A binder for this site has to cover exposed hydrophobic side chains while satisfying the backbone groups and acidic residues around them, since polar atoms buried without partners carry a cost. The target is a helix-turn-helix transcriptional regulator from Eubacteriales, and the binder is a 90-residue minibinder. All structures and outcomes here come from computational prediction, not from laboratory measurement.

Target: MISYKPLWKLLIDHNMTKTDLQRAIKCSSNTIGKMTRGETISMKNLIEICELFNCQLSDIAIIENDKKIIEND

Starting binder: SITRKEALKKIAEVQKKAKKYLKKASSSSSSSSSSSKKSVRLVAQILDELDEIAEMIESASEKKADKLLERHGQIFLQFLKLANELIDSS

Co-folded model of the target and the binder:
């Protein structure tokens, strides 16, 4: 449902691991786990990530429907 | 930028939509796929986060709330958009 694939790509582009991200924004391992599982994380964490990369929320997370990622209706 | 009143109104609208979804899901017990259960959990998580954001905005002084929304209002609005899309796709 929630995809953090844009964030994972952004980490790769910056030569960062998920552990590096956790350290940079000082979040819990549970927060990293939530993103890995496609779950909602806090607005504080979202703001911190967006500020870290100077980007927008759409650059780190999108809604992904199982069968409608590219559907036009 | 968005004002405190506008932010709280938008939060309330999404909260109402989320609560309606959760009420409908609980009364429709024939729908028990694992994808459906994950959607219910995610919408519940969103509702919890919206309650926390609303409390933070309500407890802040009007000047402090306006400053927070000026600085973070775009990310806040994008979060509401993400929440709406999740509920609509669920």
């Amino acid at each position: 449902m929630i995809s953090y694939k844009p964030l994972w790509k952004l980490l790769i582009d910056h030569n960062m691991t998920k552990t590096d991200l956790q350290r940079a924004i000082k979040c819990s391992s549970n927060t990293i786990g939530k993103m890995t599982r496609g779950e909602t994380i806090s607005m504080k964490n979202l703001i911190e990530i967006c500020e870290l990369f100077n980007c927008q929320l759409s650059d780190i997370a999108i809604i992904e429907n199982d069968k409608k990622i590219i559907e036009n209706d | 930028s968005i004002t405190r009143k506008e932010a709280l109104k938008k939060i309330a609208e999404v909260q109402k939509k989320a609560k309606k979804y959760l009420k409908k899901a609980s009364s429709s017990s024939s729908s028990s796929s694992s994808s459906s259960k994950k959607s219910v959990r995610l919408v519940a998580q969103i509702l919890d986060e919206l309650d926390e954001i609303a409390e933070m905005i309500e407890s802040a002084s009007e000047k402090k709330a306006d400053k927070l929304l000026e600085r973070h209002g775009q990310i806040f609005l994008q979060f509401l958009k993400l929440a709406n899309e999740l509920i609509d796709s669920s």

The binder docks through its second and third helices. On the second, Arg41 forms a salt bridge with target Glu39, while Gln45 and Glu49 hydrogen-bond to the target backbone. On the third, His72, Ile75, Phe79, Leu82 and Leu86 follow a hydrophobic track from target Ile47 to Ile63. This design is the first reference, the best so far, and each round makes its changes on the current reference.

Round 1 tries Ser31→Lys/Lys64→Glu/His72→Arg, which is predicted to be strongly deleterious. Of the three original residues, only His72 has a steady contact, against target Ile47. The variant cannot be placed reliably on the target, so there are no new contacts to explain the result.

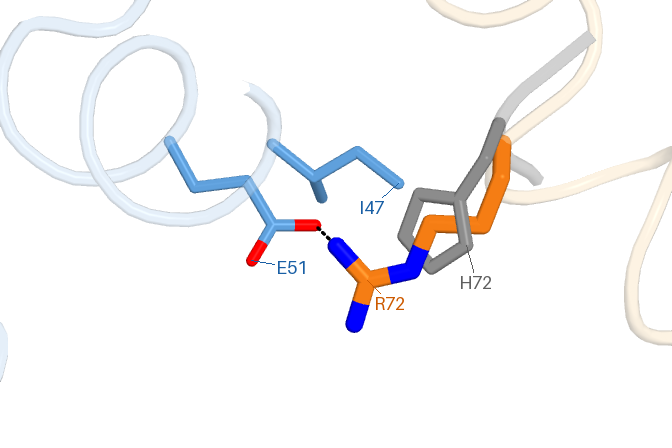
His72→Arg beside target Ile47 and Glu51, with the old side chain gray, the new one orange and target residues blue. These views use one predicted model apiece and draw its polar contacts as dashes; the discussion ignores those that don't recur across predictions.

In round 2, Ser35→Lys/Glu49→Ser/His72→Arg is also predicted to be highly deleterious, again without a dependable binding mode. In the reference, Ser35 only grazes target Asp66, whereas Glu49 lies against target Ser42 and bonds to the Met43 backbone. Both rounds share Arg72, but neither tests it alone.

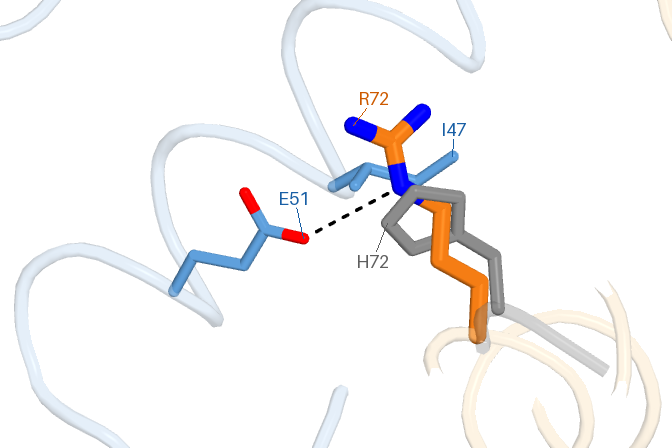
His72→Arg with target Ile47 and Glu51.

Round 3 brings Ser30→Lys/Leu42→Asn/His72→Arg/Leu82→Phe, and the prediction is beneficial. Arg72 keeps the contact with target Ile47 and adds a salt bridge to Glu51, as suits a long side chain with a charged tip. Evidently arginine here does not by itself prevent docking. Leu42 rests on target Met1 and Glu39, whereas the amide of Asn42 bonds to the backbone of target Gly38 and Thr40. Phe82 spreads across target Ile2, Leu57, Ala61 and Ile63, where leucine reaches only Ile62 and Ile63. Lys30, in a loop, makes no steady contact. Any of the three interface changes could contribute, and all four changes pass into the new reference.

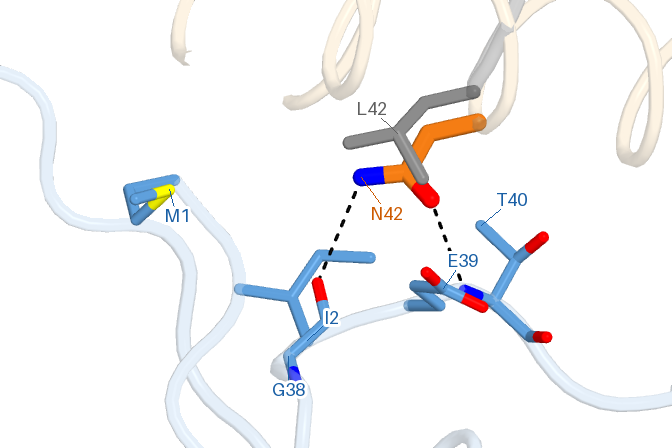
Leu42→Asn among target Met1, Ile2, Gly38, Glu39 and Thr40.

Round 4, Glu49→Ser/Asp51→Asn/Ser89→Ala, comes out neutral in the prediction. Ser49 gives up glutamate's packing on target Ser42 and Met43 but keeps the bond to the Met43 backbone, suggesting that a short polar side chain suffices. Binder positions 51 and 89 contribute little contact before or after. The reference stays.

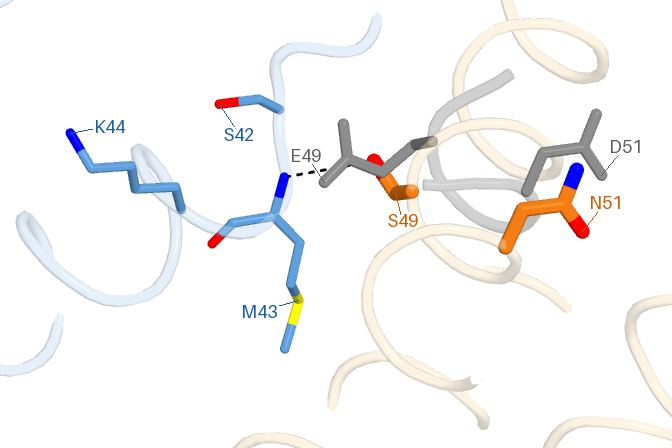
Glu49→Ser/Asp51→Asn near target Ser42, Met43 and Lys44.

For round 5, Ile46→Val/Ile53→Ala/Gln78→Glu/Phe82→Trp is predicted to be deleterious. The smaller Val46 and Ala53 scarcely reach target Thr40 and Met43, respectively. Glu78 preserves the bond to the target Leu57 backbone, and Trp82 adds target Thr40 to its contacts, but Asn42 loses its bond to target Gly38. Thinner packing along the second helix may outweigh what the larger ring gains.

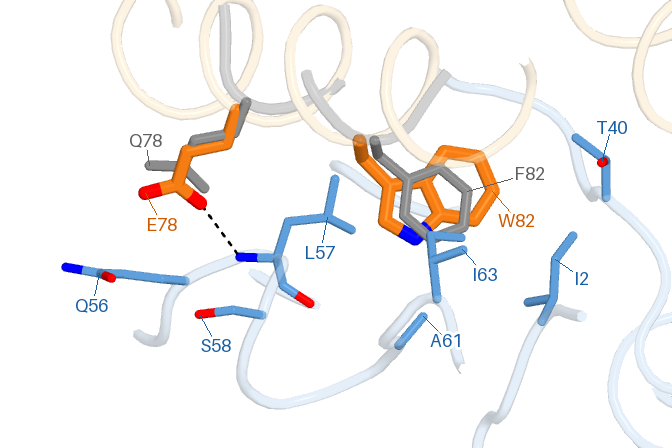
Phe82→Trp/Gln78→Glu with target Ile2, Thr40, Gln56, Leu57, Ala61 and Ile63.

Round 6 makes Ile57→Leu/Phe79→Tyr/Ser89→Ala, a set predicted to be beneficial. Tyr79 covers target Met43 and Leu46 just as phenylalanine does, and binder position 57 stays off the interface. Ala89 and the unchanged Leu86 now lie against target Met1. These modest shifts do not clearly explain the gain. The variant becomes the reference.

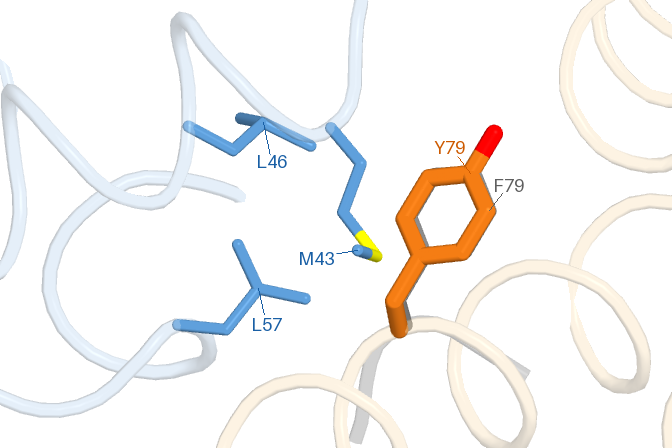
Phe79→Tyr against target Met43, Leu46 and Leu57.

With Glu49→Met/Arg72→Lys/Leu86→Gln/Asp88→Ser, round 7 is predicted to be severely deleterious, and no reliable complex emerges. Methionine cannot reproduce the side-chain hydrogen bonding of Glu49, and glutamine puts a polar group where Leu86 covers target Met1, Ile2 and Ile63. Either could matter, as could replacing Arg72. Asp88 has no steady contact to lose.

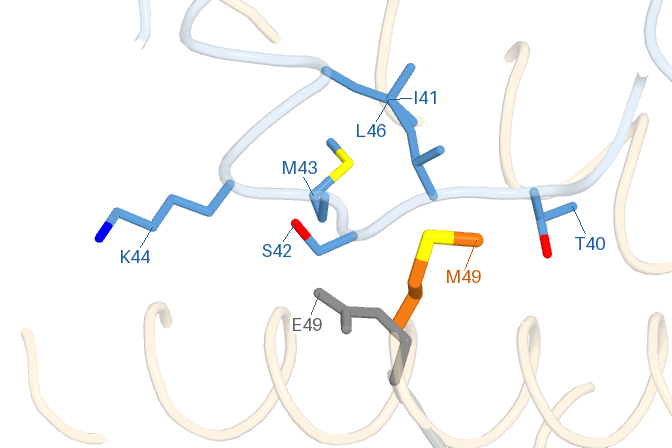
Glu49→Met beside target residues Thr40 to Lys44 and Leu46.

Round 8 combines Glu49→Ser/Ile53→Leu/Glu85→Lys, and the predicted effect is strongly beneficial. Ser49 both bonds to and nestles against target Met43, which Leu53 covers as isoleucine does. Lys85 lies on target Ile63, which glutamate only brushes. Elsewhere, Lys38 meets target Glu39, and Gln45 trades its bond to target Thr40 for packing on Thr40 and Ile41, while the Ile46 contact and one Asn42 bond disappear. Since Ser49 also belongs to a neutral set, the gain may depend on Leu53, Lys85 or the combination. All three are carried forward in the new reference.

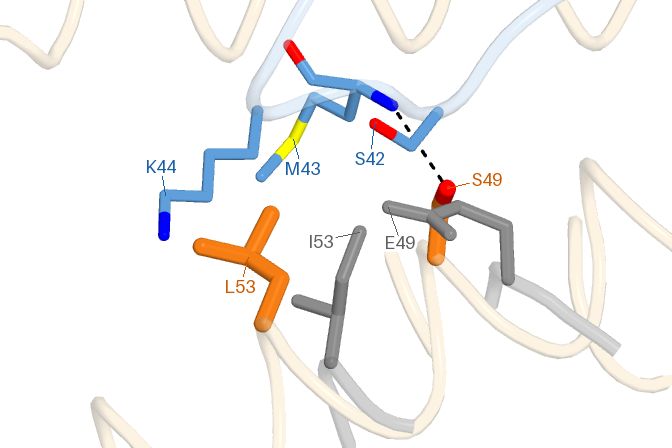
Glu49→Ser/Ile53→Leu near target Ser42, Met43 and Lys44.

Round 9, Arg41→Tyr/Tyr79→Thr/Phe82→Tyr, is predicted to be sharply deleterious and leaves the docking uncertain. It removes the charge that pairs with target Glu39 and the ring that now spans target Met43, Leu46 and Leu57. It also adds a hydroxyl where Phe82 meets purely hydrophobic side chains, a plausible further cost.

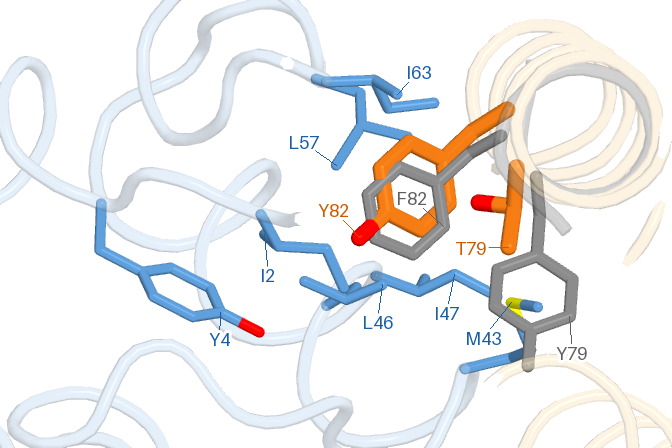
Phe82→Tyr/Tyr79→Thr with target Ile2, Met43, Leu46, Ile47, Leu57 and Ile63.

In round 10, Asn42→Met/Ile75→Glu/Ala89→Ser has a large deleterious effect in the prediction, with no trustworthy placement. Asn42 bonds to the target Thr40 backbone and Ala89 is peripheral. Ile75 sits on target Ile47 and Cys50, so a carboxylate there, close to target Glu51, is a likely liability.

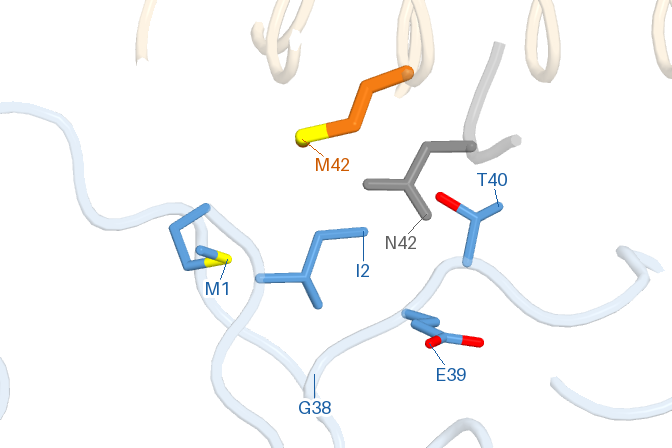
Asn42→Met among target Met1, Ile2, Gly38, Glu39 and Thr40.

Round 11 introduces Gln78→Asp/Tyr79→Phe/Leu86→Phe, predicted to be strongly deleterious. Asp78, apparently too short, loses both the packing on target Gln56 and the bond to the Leu57 backbone. Phe79 also lets go of target Leu57. Phe86 retains only target Ile2 from leucine's Ile2, Thr40 and Ile63, so a larger side chain here covers less.

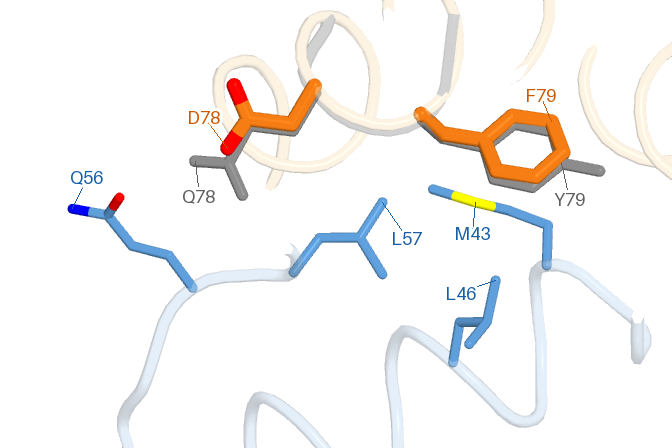
Tyr79→Phe/Gln78→Asp with target Met43, Leu46, Gln56 and Leu57.

The prediction for round 12, Arg72→Lys/Phe76→Leu/Leu86→Phe, is likewise very deleterious. Lys72 keeps the salt bridge to target Glu51 and Leu76 keeps target Met43, but both lose target Ile47. Phe86 again misses target Thr40. The pattern suggests that preserving a charge pair cannot make up for lost packing.

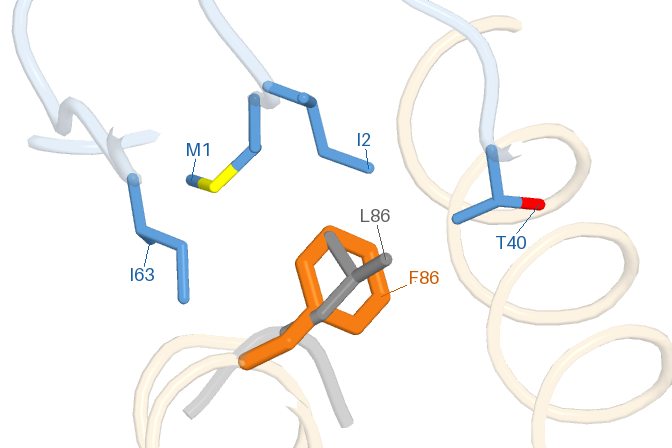
Leu86→Phe beside target Met1, Ile2, Thr40 and Ile63.

Round 13 tests Arg72→Asn/Phe76→Met/Lys85→Trp/Leu86→Thr and is predicted to be heavily deleterious, giving no convincing complex. The changes remove the partner of target Glu51 and alter two residues covering target Ile47 and two covering target Ile63. Their individual costs cannot be separated.

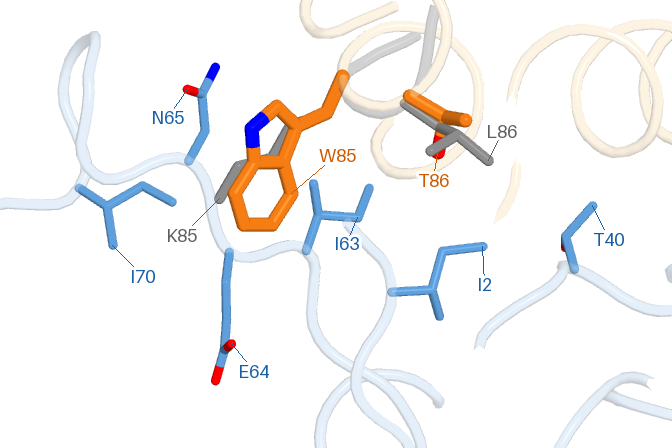
Lys85→Trp/Leu86→Thr, laid onto the earlier design's pose, near target Ile2, Thr40, Ile63 and Asn65.

Leu53→Tyr/Arg72→Trp/Phe82→Asn, in round 14, is predicted to be strongly deleterious, and the docking is unresolved. Tyrosine adds bulk by target Met43, and tryptophan cannot form a salt bridge with target Glu51. The small, polar Asn82 seems poorly suited to replace a ring over target Ile2, Leu57 and Ile63.

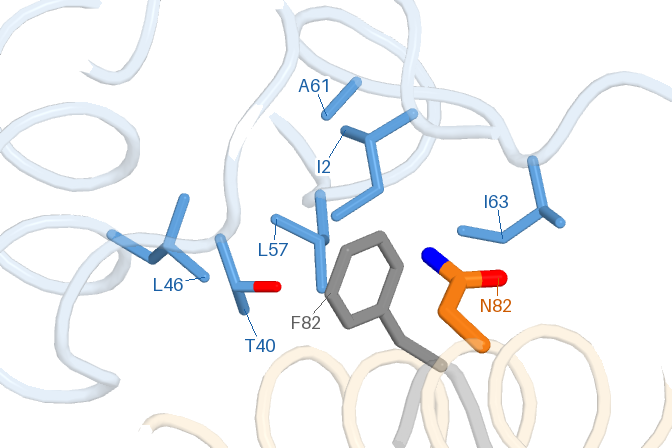
Phe82→Asn with target Ile2, Thr40, Leu46, Leu57, Ala61 and Ile63.

For round 15, Gln45→Asp/Tyr79→Asp/Phe82→Tyr, the prediction is severely deleterious, without a credible bound arrangement. Gln45 normally lies along target Thr40, Ile41 and Ser42, and Tyr79 occupies the hydrophobic center. Burying carboxylates at these positions would probably be costly. Tyr82 again comes with the loss of the Tyr79 ring, so its own effect is unknown.

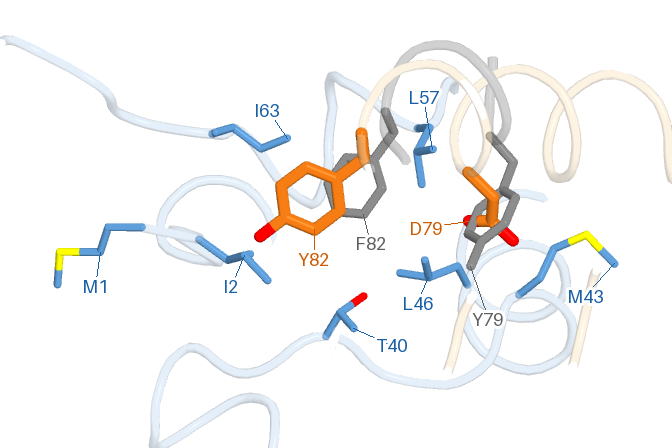
Phe82→Tyr/Tyr79→Asp, laid onto the earlier design's pose, with target Ile2, Met43, Leu46, Leu57 and Ile63.

Round 16, Lys38→Ala/Asn42→Ala/Ser49→Asp/Lys85→Thr, is predicted to be neutral. The alanines give up backbone bonds to target Arg37 and Thr40, and the Arg41 salt bridge and the Phe76 contact with target Met43 also go. Asp49 still bonds to the target Met43 backbone, and Thr85 still meets target Ile63. The polar contacts along the target loop therefore appear less important than the hydrophobic track. The reference stays.

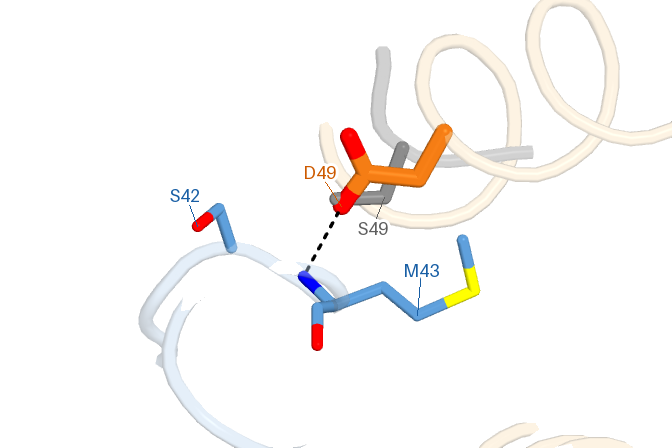
Ser49→Asp beside target Ser42 and Met43.

The best design overall is the reference from round 8, which accumulates the changes of rounds 3, 6 and 8. It is predicted to be far better than the start, with a confidently modelled interface.

Final binder: SITRKEALKKIAEVQKKAKKYLKKASSSSKSSSSSSKKSVRNVAQILDSLDELAEMLESASEKKADKLLERRGQIFLQYLKFANKLIDAS

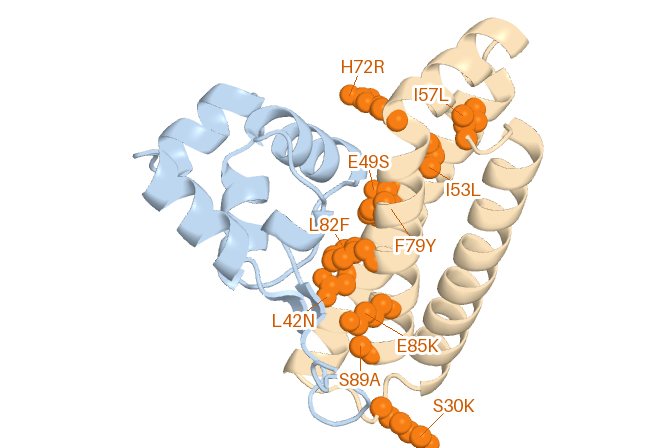
The final complex, with the target pale blue, the binder pale orange and side chains that differ from the start as orange spheres.

Because every round bundles changes, preferences at single positions remain inferences. The predictions favor broad hydrophobic cover from the binder's third helix: Ile75 and Phe76 around target Ile47, Tyr79 over target Met43, Leu46 and Leu57, and Phe82 and Leu86 over target Ile2 and Ile63. Arg72 supplies both packing on target Ile47 and a charge for Glu51, while position 78 seems to need enough length to reach the target Leu57 backbone. On the second helix, they favor Gln45 along target Thr40 to Ser42, a hydrogen-bonding side chain such as serine or aspartate at 49, and leucine at 53 against target Met43. Binder positions 38, 42 and 85 look more forgiving. The predictions argue against small polar or acidic residues on the hydrophobic track, replacing Leu86 even with a larger ring, and uncovering target Ile47.